A phenylalanine in a loop, with glutamates close by on either side, marks this site on a phosphopantetheine-binding protein from Xenorhabdus. The binder is an antibody Fv, and numbering runs sequentially along each chain shown. Every structure here, and every gain, loss or tie, is computed rather than measured.

Target: QETSFARESYVAPEGEVEEQMAALWSALLGIGQVGRHDDFFALGGHSLRAIRLINLVQQHFAVHIELSRLFRHSTLTDFSRQVLLAVLTNEFNSDELNELVSTRGENYE

Starting design: VH: EVQLVQSGAELKKPGESLKISCKASGYRFTNYAMVWVRQMPGEGLEWMGSIYLLISEIRYSLSFEGRVTFSVDKSTTTAYLQWSSLKVSDSAIYYCARRPGRRTDQDALDPWGQGTLVTVSS VL: DIVMTQSPSSLSASVGDRVTITCRASQSIGSYLNWYQQKPGKAPKVLIYAASNLQSGIPSRFSGSGSGSHFTLTISSLQPEDFATYYCQESKSYMTITFGQGTKVEIK

The predicted pose of the binder on its target:
Amino acid sequence: QETSFARESYVAPEGEVEEQMAALWSALLGIGQVGRHDDFFALGGHSLRAIRLINLVQQHFAVHIELSRLFRHSTLTDFSRQVLLAVLTNEFNSDELNELVSTRGENYE
Amino acid sequence: EVQLVQSGAELKKPGESLKISCKASGYRFTNYAMVWVRQMPGEGLEWMGSIYLLISEIRYSLSFEGRVTFSVDKSTTTAYLQWSSLKVSDSAIYYCARRPGRRTDQDALDPWGQGTLVTVSS
Amino acid sequence: DIVMTQSPSSLSASVGDRVTITCRASQSIGSYLNWYQQKPGKAPKVLIYAASNLQSGIPSRFSGSGSGSHFTLTISSLQPEDFATYYCQESKSYMTITFGQGTKVEIK
Repeated sequence: QETSFARESYVAPEGEVEEQMAALWSALLGIGQVGRHDDFFALGGHSLRAIRLINLVQQHFAVHIELSRLFRHSTLTDFSRQVLLAVLTNEFNSDELNELVSTRGENYE
Repeated sequence: EVQLVQSGAELKKPGESLKISCKASGYRFTNYAMVWVRQMPGEGLEWMGSIYLLISEIRYSLSFEGRVTFSVDKSTTTAYLQWSSLKVSDSAIYYCARRPGRRTDQDALDPWGQGTLVTVSS
Repeated sequence: DIVMTQSPSSLSASVGDRVTITCRASQSIGSYLNWYQQKPGKAPKVLIYAASNLQSGIPSRFSGSGSGSHFTLTISSLQPEDFATYYCQESKSYMTITFGQGTKVEIK
């Protein structure tokens, strides 16, 4: 059960990648609820945990992600977008990527 | 063991609804696409569409759009194929298959479910 | 859309024969082509992926070749258990899938 303060600032993860990412952060950081605007480092993610997270994410999603992506995109939603982009670039050709990005990308839904 | 196990054969009448299932096990269900394939009696394999679980994207072939609905239950790792109103021409064997994708060395459909025979007759 | 055309549609051959099945794509698909075997009453199974790579557990008498728009599946010495229908499938697009119409191989 989370505190009333944490619950009041909480915005639920949106979409499958954010939902899975929130579960990974929750397990790694030992916290019960991770909102989409939570910052990994503000939640107690230090450098060793960041390295651990990158390893978990690469294994879980079968992608390569540079550690610097987490430092530069440290909220759940922003980091999840980086992971999603890595998945998309591995799976889809250029025409398919253009279609997916224009309808689902940065903020298109 | 990576497996797809489909629900049993169905004998239905025209106009009835039907939902058949494909239970996945042995892999991370949401990280790979699921594909539905129809095979009419004596005919070849026909792609019906795909569910791209990680990105919550469904693509139907033009022949099946509006005629079937794909859905999933992530908690039971089960994919579903559904008709709201069956026709005699829906009589066929229906397969589910996993598409591993280009993130792996092998992108062919593997494994396949054992198939579900649907017979629609008046 | 990509159209995949197999030939022949069917053939009869004797045990020990060399069998060749062709698959043509309506546009270049690089090496993004898979071959499947389907025996009566069973689901298809992968034989060859990426045009020429033999799937684990498949006998070495099966081989695939080709790139671009013309591909072949070869069975170097037909065995009784090879009675089946064979399908090619393009995998150039991840969002769409196209199968060839199939080639039925019958044992004399």

## Trial 1: heavy 102 and 103

Q: In CDR-H3, heavy R102 hydrogen-bonds through its backbone to target E91. Heavy R103 makes a salt bridge and a backbone hydrogen bond with E91, bonds to the target F61 backbone, and lies against A62, V63 and V87. Could you tell me whether heavy R102→Q + R103→F improves affinity?

A: No, predicted affinity drops sharply, and the model cannot place the variant reliably. Removing two positive charges near a glutamate is a plausible cause, though the substitutions cannot be judged separately.

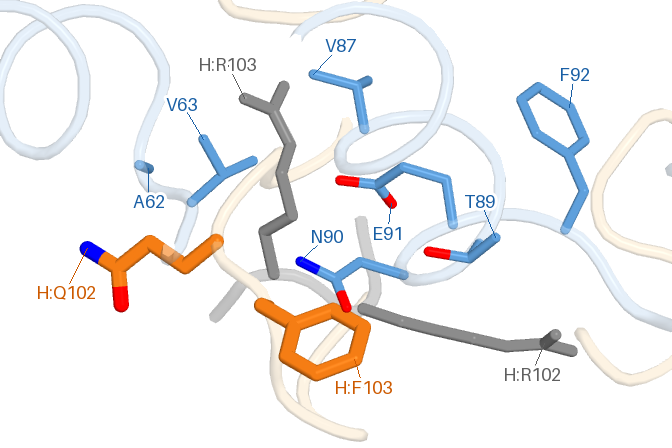
Heavy R102→Q + R103→F overlaid on the earlier pose near target V87 and E91, with old side chains gray, new ones orange and target residues blue. The close-ups each come from a single predicted structure, whose polar contacts are dashed; only those that persist from model to model count as bonds in the text.

## Trial 2: heavy 55

Q: Heavy I55, in CDR-H2, nestles against target L88, F92 and L100, and its backbone bonds to target R104. In which direction does heavy I55→V push binding?

A: Steeply downward, in the prediction, with no dependable pose. Valine is one carbon smaller and may be too short to fill this hydrophobic patch.

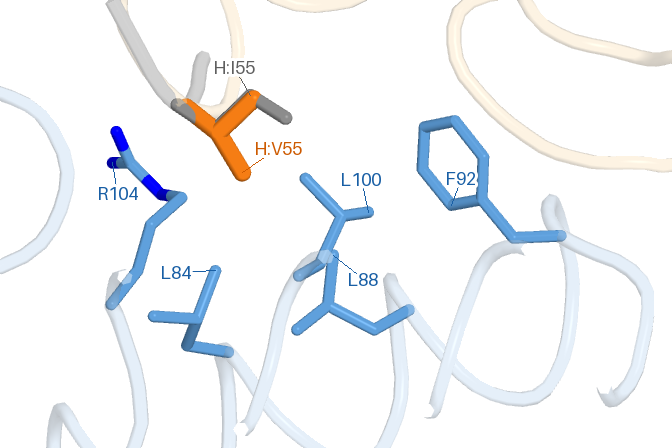
Heavy I55→V overlaid on the earlier pose, beside target L88, F92 and L100.

## Trial 3: heavy 28 and light 93

Q: Heavy R28, in CDR-H1, touches and hydrogen-bonds to target H60. Light S93, in CDR-L3, hydrogen-bonds to target E96. Would you keep the heavy R28→I + light S93→R variant or drop it?

A: Keep it; predicted binding improves greatly, making this the best design so far. Heavy I28 still rests on H60. Light R93 lies along E96 and forms a salt bridge with target E99, which heavy R59 lets go. A positive charge should suit this acidic helix, but this trial alone cannot divide the credit.

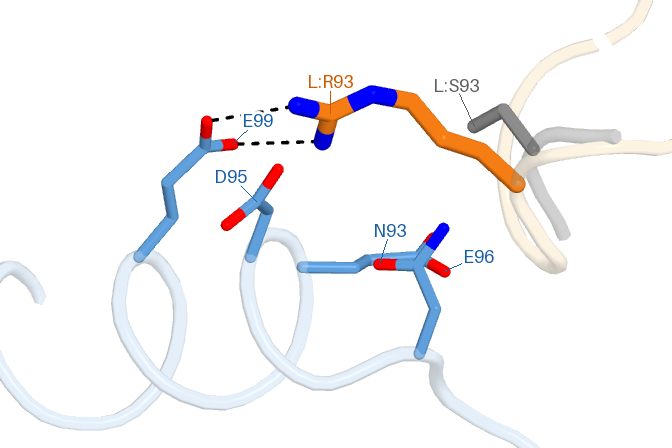
Light S93→R near target E96 and E99.

## Trial 4: heavy 103

Q: Heavy R103 pairs with target E91 while reaching the F61 backbone and covering A62, V63 and V87. Does heavy R103→I improve affinity?

A: No, computed affinity falls a long way, and no trustworthy pose emerges. This time the arginine is changed alone. Isoleucine offers a hydrophobic surface, but presumably cannot replace its reach, charge and hydrogen bonds.

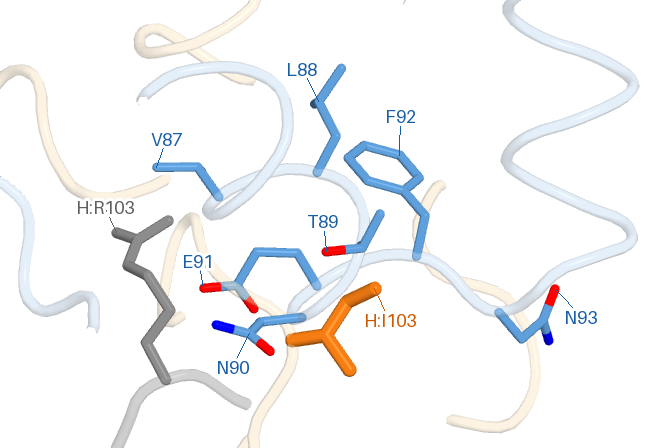
Heavy R103→I overlaid on the earlier pose, near target V87 and E91.

## Trial 5: heavy 28

Q: Heavy I28 leans on target H60. Which way does heavy I28→V move binding?

A: Nowhere; the prediction stays about level, so isoleucine remains. Valine also touches H60, and heavy L54 picks up a contact with target L84. Either branched side chain seems sufficient against the histidine.

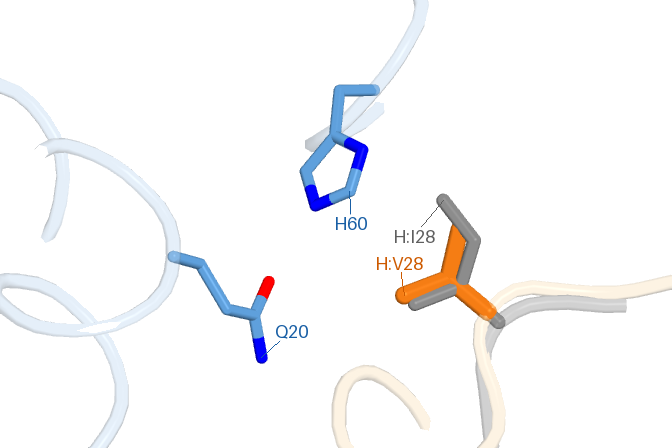
Heavy I28→V near target Q20 and H60.

## Trial 6: heavy 102 and 103

Q: Heavy R102 hydrogen-bonds to target E91, while heavy R103 bridges from E91 to the target F61 backbone. Is heavy R102→F + R103→K one to keep or drop?

A: Drop it; modelled binding suffers badly, and the pose becomes uncertain. Lysine preserves the charge at 103 but lacks arginine's broad hydrogen-bonding tip. That may matter, although the phenylalanine could equally be responsible.

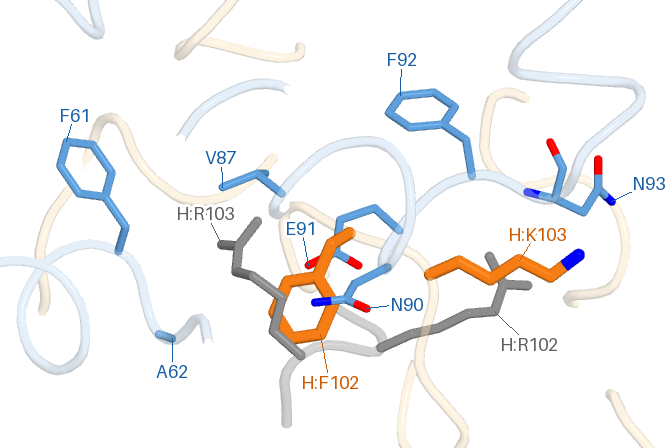
Heavy R102→F + R103→K overlaid on the earlier pose, near target F61 and E91.

## Trial 7: heavy 55

Q: Heavy I55 sits among target L88, F92 and L100. Can you say whether heavy I55→T improves affinity?

A: No, expected affinity drops heavily, with no reliable placement on the target. Threonine, like valine, is smaller than isoleucine, and it also brings a hydroxyl to a greasy surface. Both results suggest that the patch needs enough hydrophobic bulk.

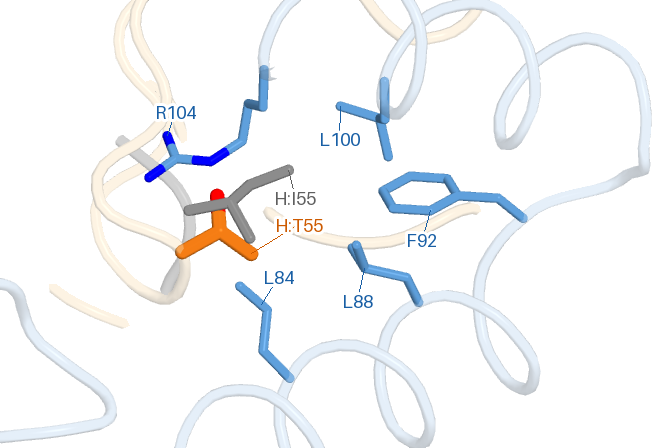
Heavy I55→T beside target L88, F92 and L100.

## Trial 8: heavy 31 and light 94

Q: Heavy N31, in CDR-H1, hydrogen-bonds to the backbone of target H60. Light Y94, in CDR-L3, lies against target E91 and F92, and its backbone bonds to E96. Where does heavy N31→R + light Y94→D send binding?

A: Far downward, by the model's estimate. Heavy R31 touches target F61 and A62 but loses the H60 bond, and heavy R103 loses its hold on F61 and V87. Light D94 still meets F92 and bonds to the target N93 backbone, yet puts a negative charge beside E96. Repulsion there may contribute, though neither substitution is isolated.

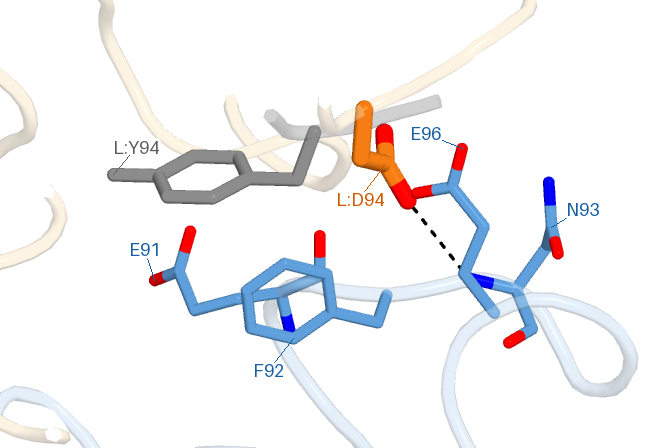
Light Y94→D near target E91, F92 and E96.

## Trial 9: light 93

Q: Light R93 lies along target E96 and pairs with E99. Would you keep or drop light R93→S?

A: Drop it; predicted binding suffers. Serine regains its hydrogen bond to E96, and heavy R59 returns to E99, but this apparently does not compensate. The reversal shows that light R93 contributes to the computed gain in trial 3, probably through its charge and reach.

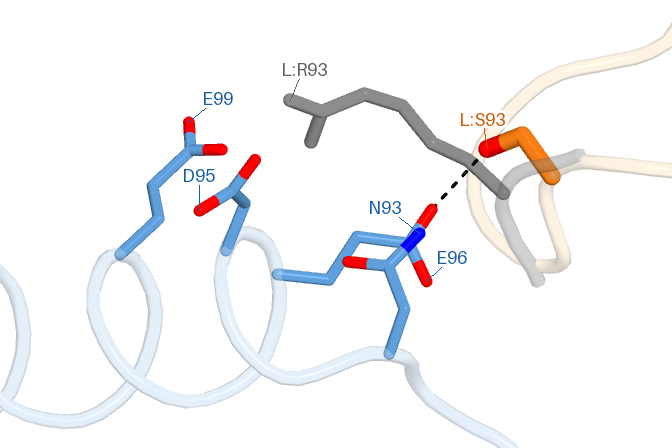
Light R93→S near target E96 and E99.

## Trial 10: heavy 53

Q: Heavy L53, in CDR-H2, only grazes target E16. Does affinity improve with heavy L53→P?

A: Yes, predicted affinity improves, and this becomes the best design so far. Proline is just as marginal a contact, while heavy E57 gains packing against target L100. The contacts explain little; proline may steady the loop that carries heavy I55.

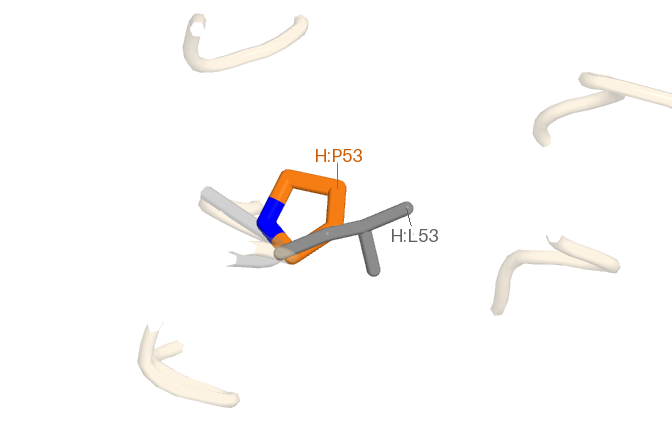
Heavy L53→P, with no target residue close enough to be drawn.

## Trial 11: heavy 57

Q: Heavy E57, in CDR-H2, touches target L100 and forms a salt bridge with target R104. In which direction does heavy E57→A push binding?

A: Neither; computed binding stays roughly put, and the glutamate is retained. Alanine makes no lasting contact with the target, so the salt bridge seems to add little, perhaps because water competes for both charges.

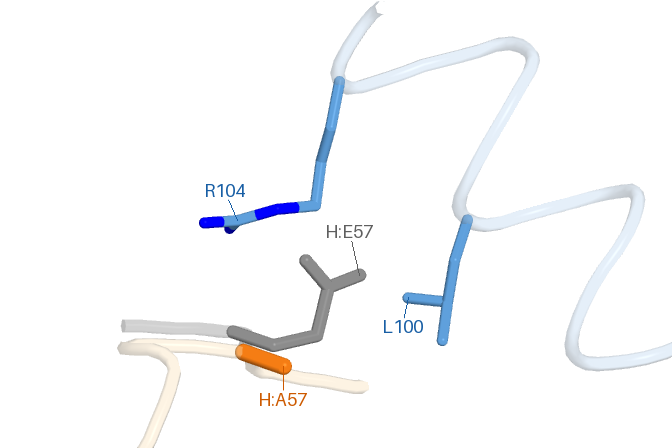
Heavy E57→A near target L100 and R104.

## Trial 12: light 93

Q: Light R93 contacts target E96 and E99. Would you keep the light R93→K variant or drop it?

A: Either way; predicted binding hardly shifts, and arginine stays. Lysine reproduces the packing on E96 and the salt bridge to E99, which heavy R59 now joins. Taken with the serine result, this suggests that a long, positive side chain is what counts.

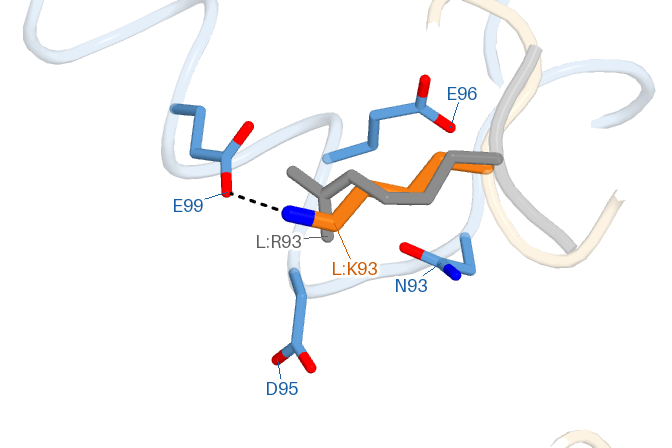
Light R93→K near target E96 and E99.

## Trial 13: heavy 30 and 54

Q: Heavy T30, in CDR-H1, touches target E16 and hydrogen-bonds to it and to Q20. Heavy L54, in CDR-H2, rests on target E16 and V17. Could you tell me whether heavy T30→P + L54→D improves affinity?

A: No, modelled affinity plunges, and no convincing pose is found. Aspartate would bring a negative charge next to E16, and proline could distort CDR-H1. Either or both may be at fault.

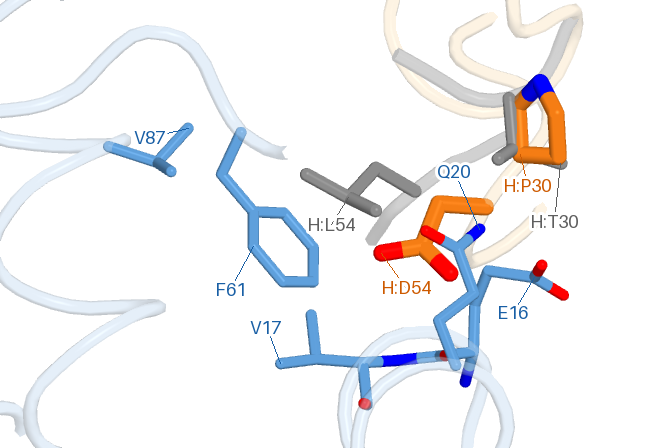
Heavy T30→P + L54→D overlaid on the earlier pose, near target E16, V17 and Q20.

## Trial 14: heavy 54 and light 94

Q: Heavy L54 contacts target E16 and V17, while light Y94 covers target E91 and F92. Which way does heavy L54→Y + light Y94→K move binding?

A: Strongly downward, as predicted, despite added contacts. Heavy Y54 extends to target L84 and V87, and light K94 forms a salt bridge with E91. However, heavy I28 leaves target H60, and heavy R103 loses its F61 bond and V63 contact. The pair may shift the antibody away from a better fit, but the blame cannot be divided.

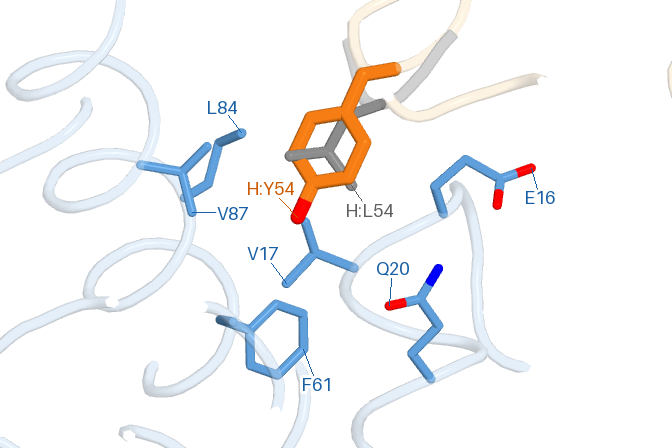
Heavy L54→Y near target E16, V17, L84 and V87.

## Trial 15: heavy 30

Q: Heavy T30 touches target E16 and hydrogen-bonds to E16 and Q20. Should heavy T30→A be kept or dropped?

A: Keep it; predicted binding improves, giving a new best design so far. Alanine still touches E16 without either bond. Heavy N31 gains contact with target F61, and heavy framework K74 with E16, while heavy R103 gives up some contact with E91. The cause is unclear, though a smaller residue may let its neighbours settle closer.

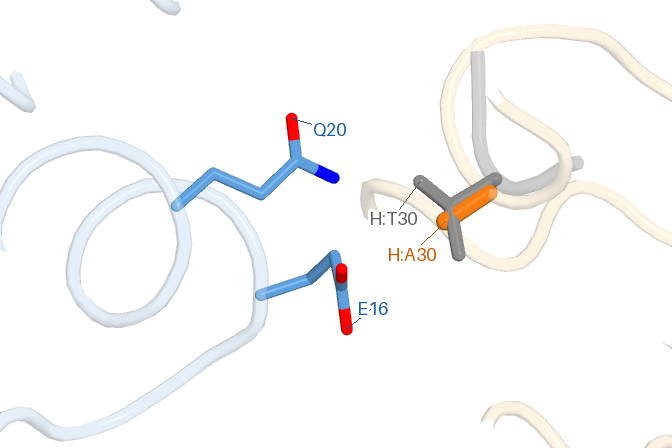
Heavy T30→A near target E16 and Q20.

## What this target wants

The best design overall carries heavy R28→I + T30→A + L53→P and light S93→R. It is predicted to bind far better than the starting design, with a confidently modelled interface.

Final design: VH: EVQLVQSGAELKKPGESLKISCKASGYIFANYAMVWVRQMPGEGLEWMGSIYPLISEIRYSLSFEGRVTFSVDKSTTTAYLQWSSLKVSDSAIYYCARRPGRRTDQDALDPWGQGTLVTVSS VL: DIVMTQSPSSLSASVGDRVTITCRASQSIGSYLNWYQQKPGKAPKVLIYAASNLQSGIPSRFSGSGSGSHFTLTISSLQPEDFATYYCQESKRYMTITFGQGTKVEIK

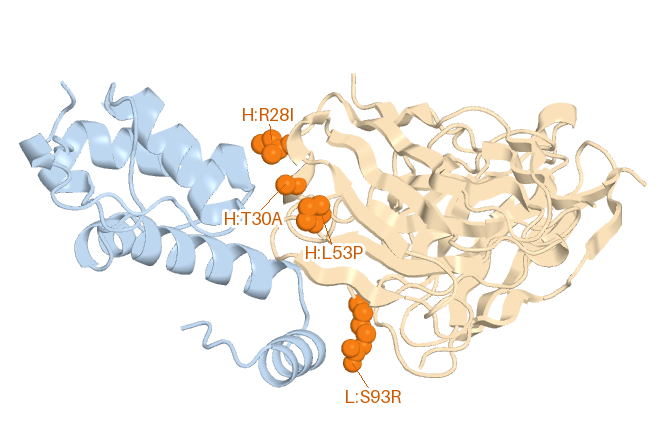
The whole final complex, with the target pale blue, the binder pale orange and side chains that differ from the start as orange spheres.

The predictions favor two anchors: isoleucine at heavy 55 against target L88, F92 and L100, and arginine at heavy 103, spanning target E91 and the F61 backbone. They also favor arginine or lysine at light 93, facing target E96 and E99. Alanine at heavy 30 and proline at heavy 53 help, while heavy 28 accepts isoleucine or valine against target H60, and the heavy 57 salt bridge appears dispensable.

Heavy N31, L54 and R102 and light Y94 change only in pairs, all with large predicted losses, so retaining them is the cautious choice. The predictions argue against shrinking heavy I55 or replacing heavy R103 and, more tentatively, against placing acidic side chains beside target E16 or E96.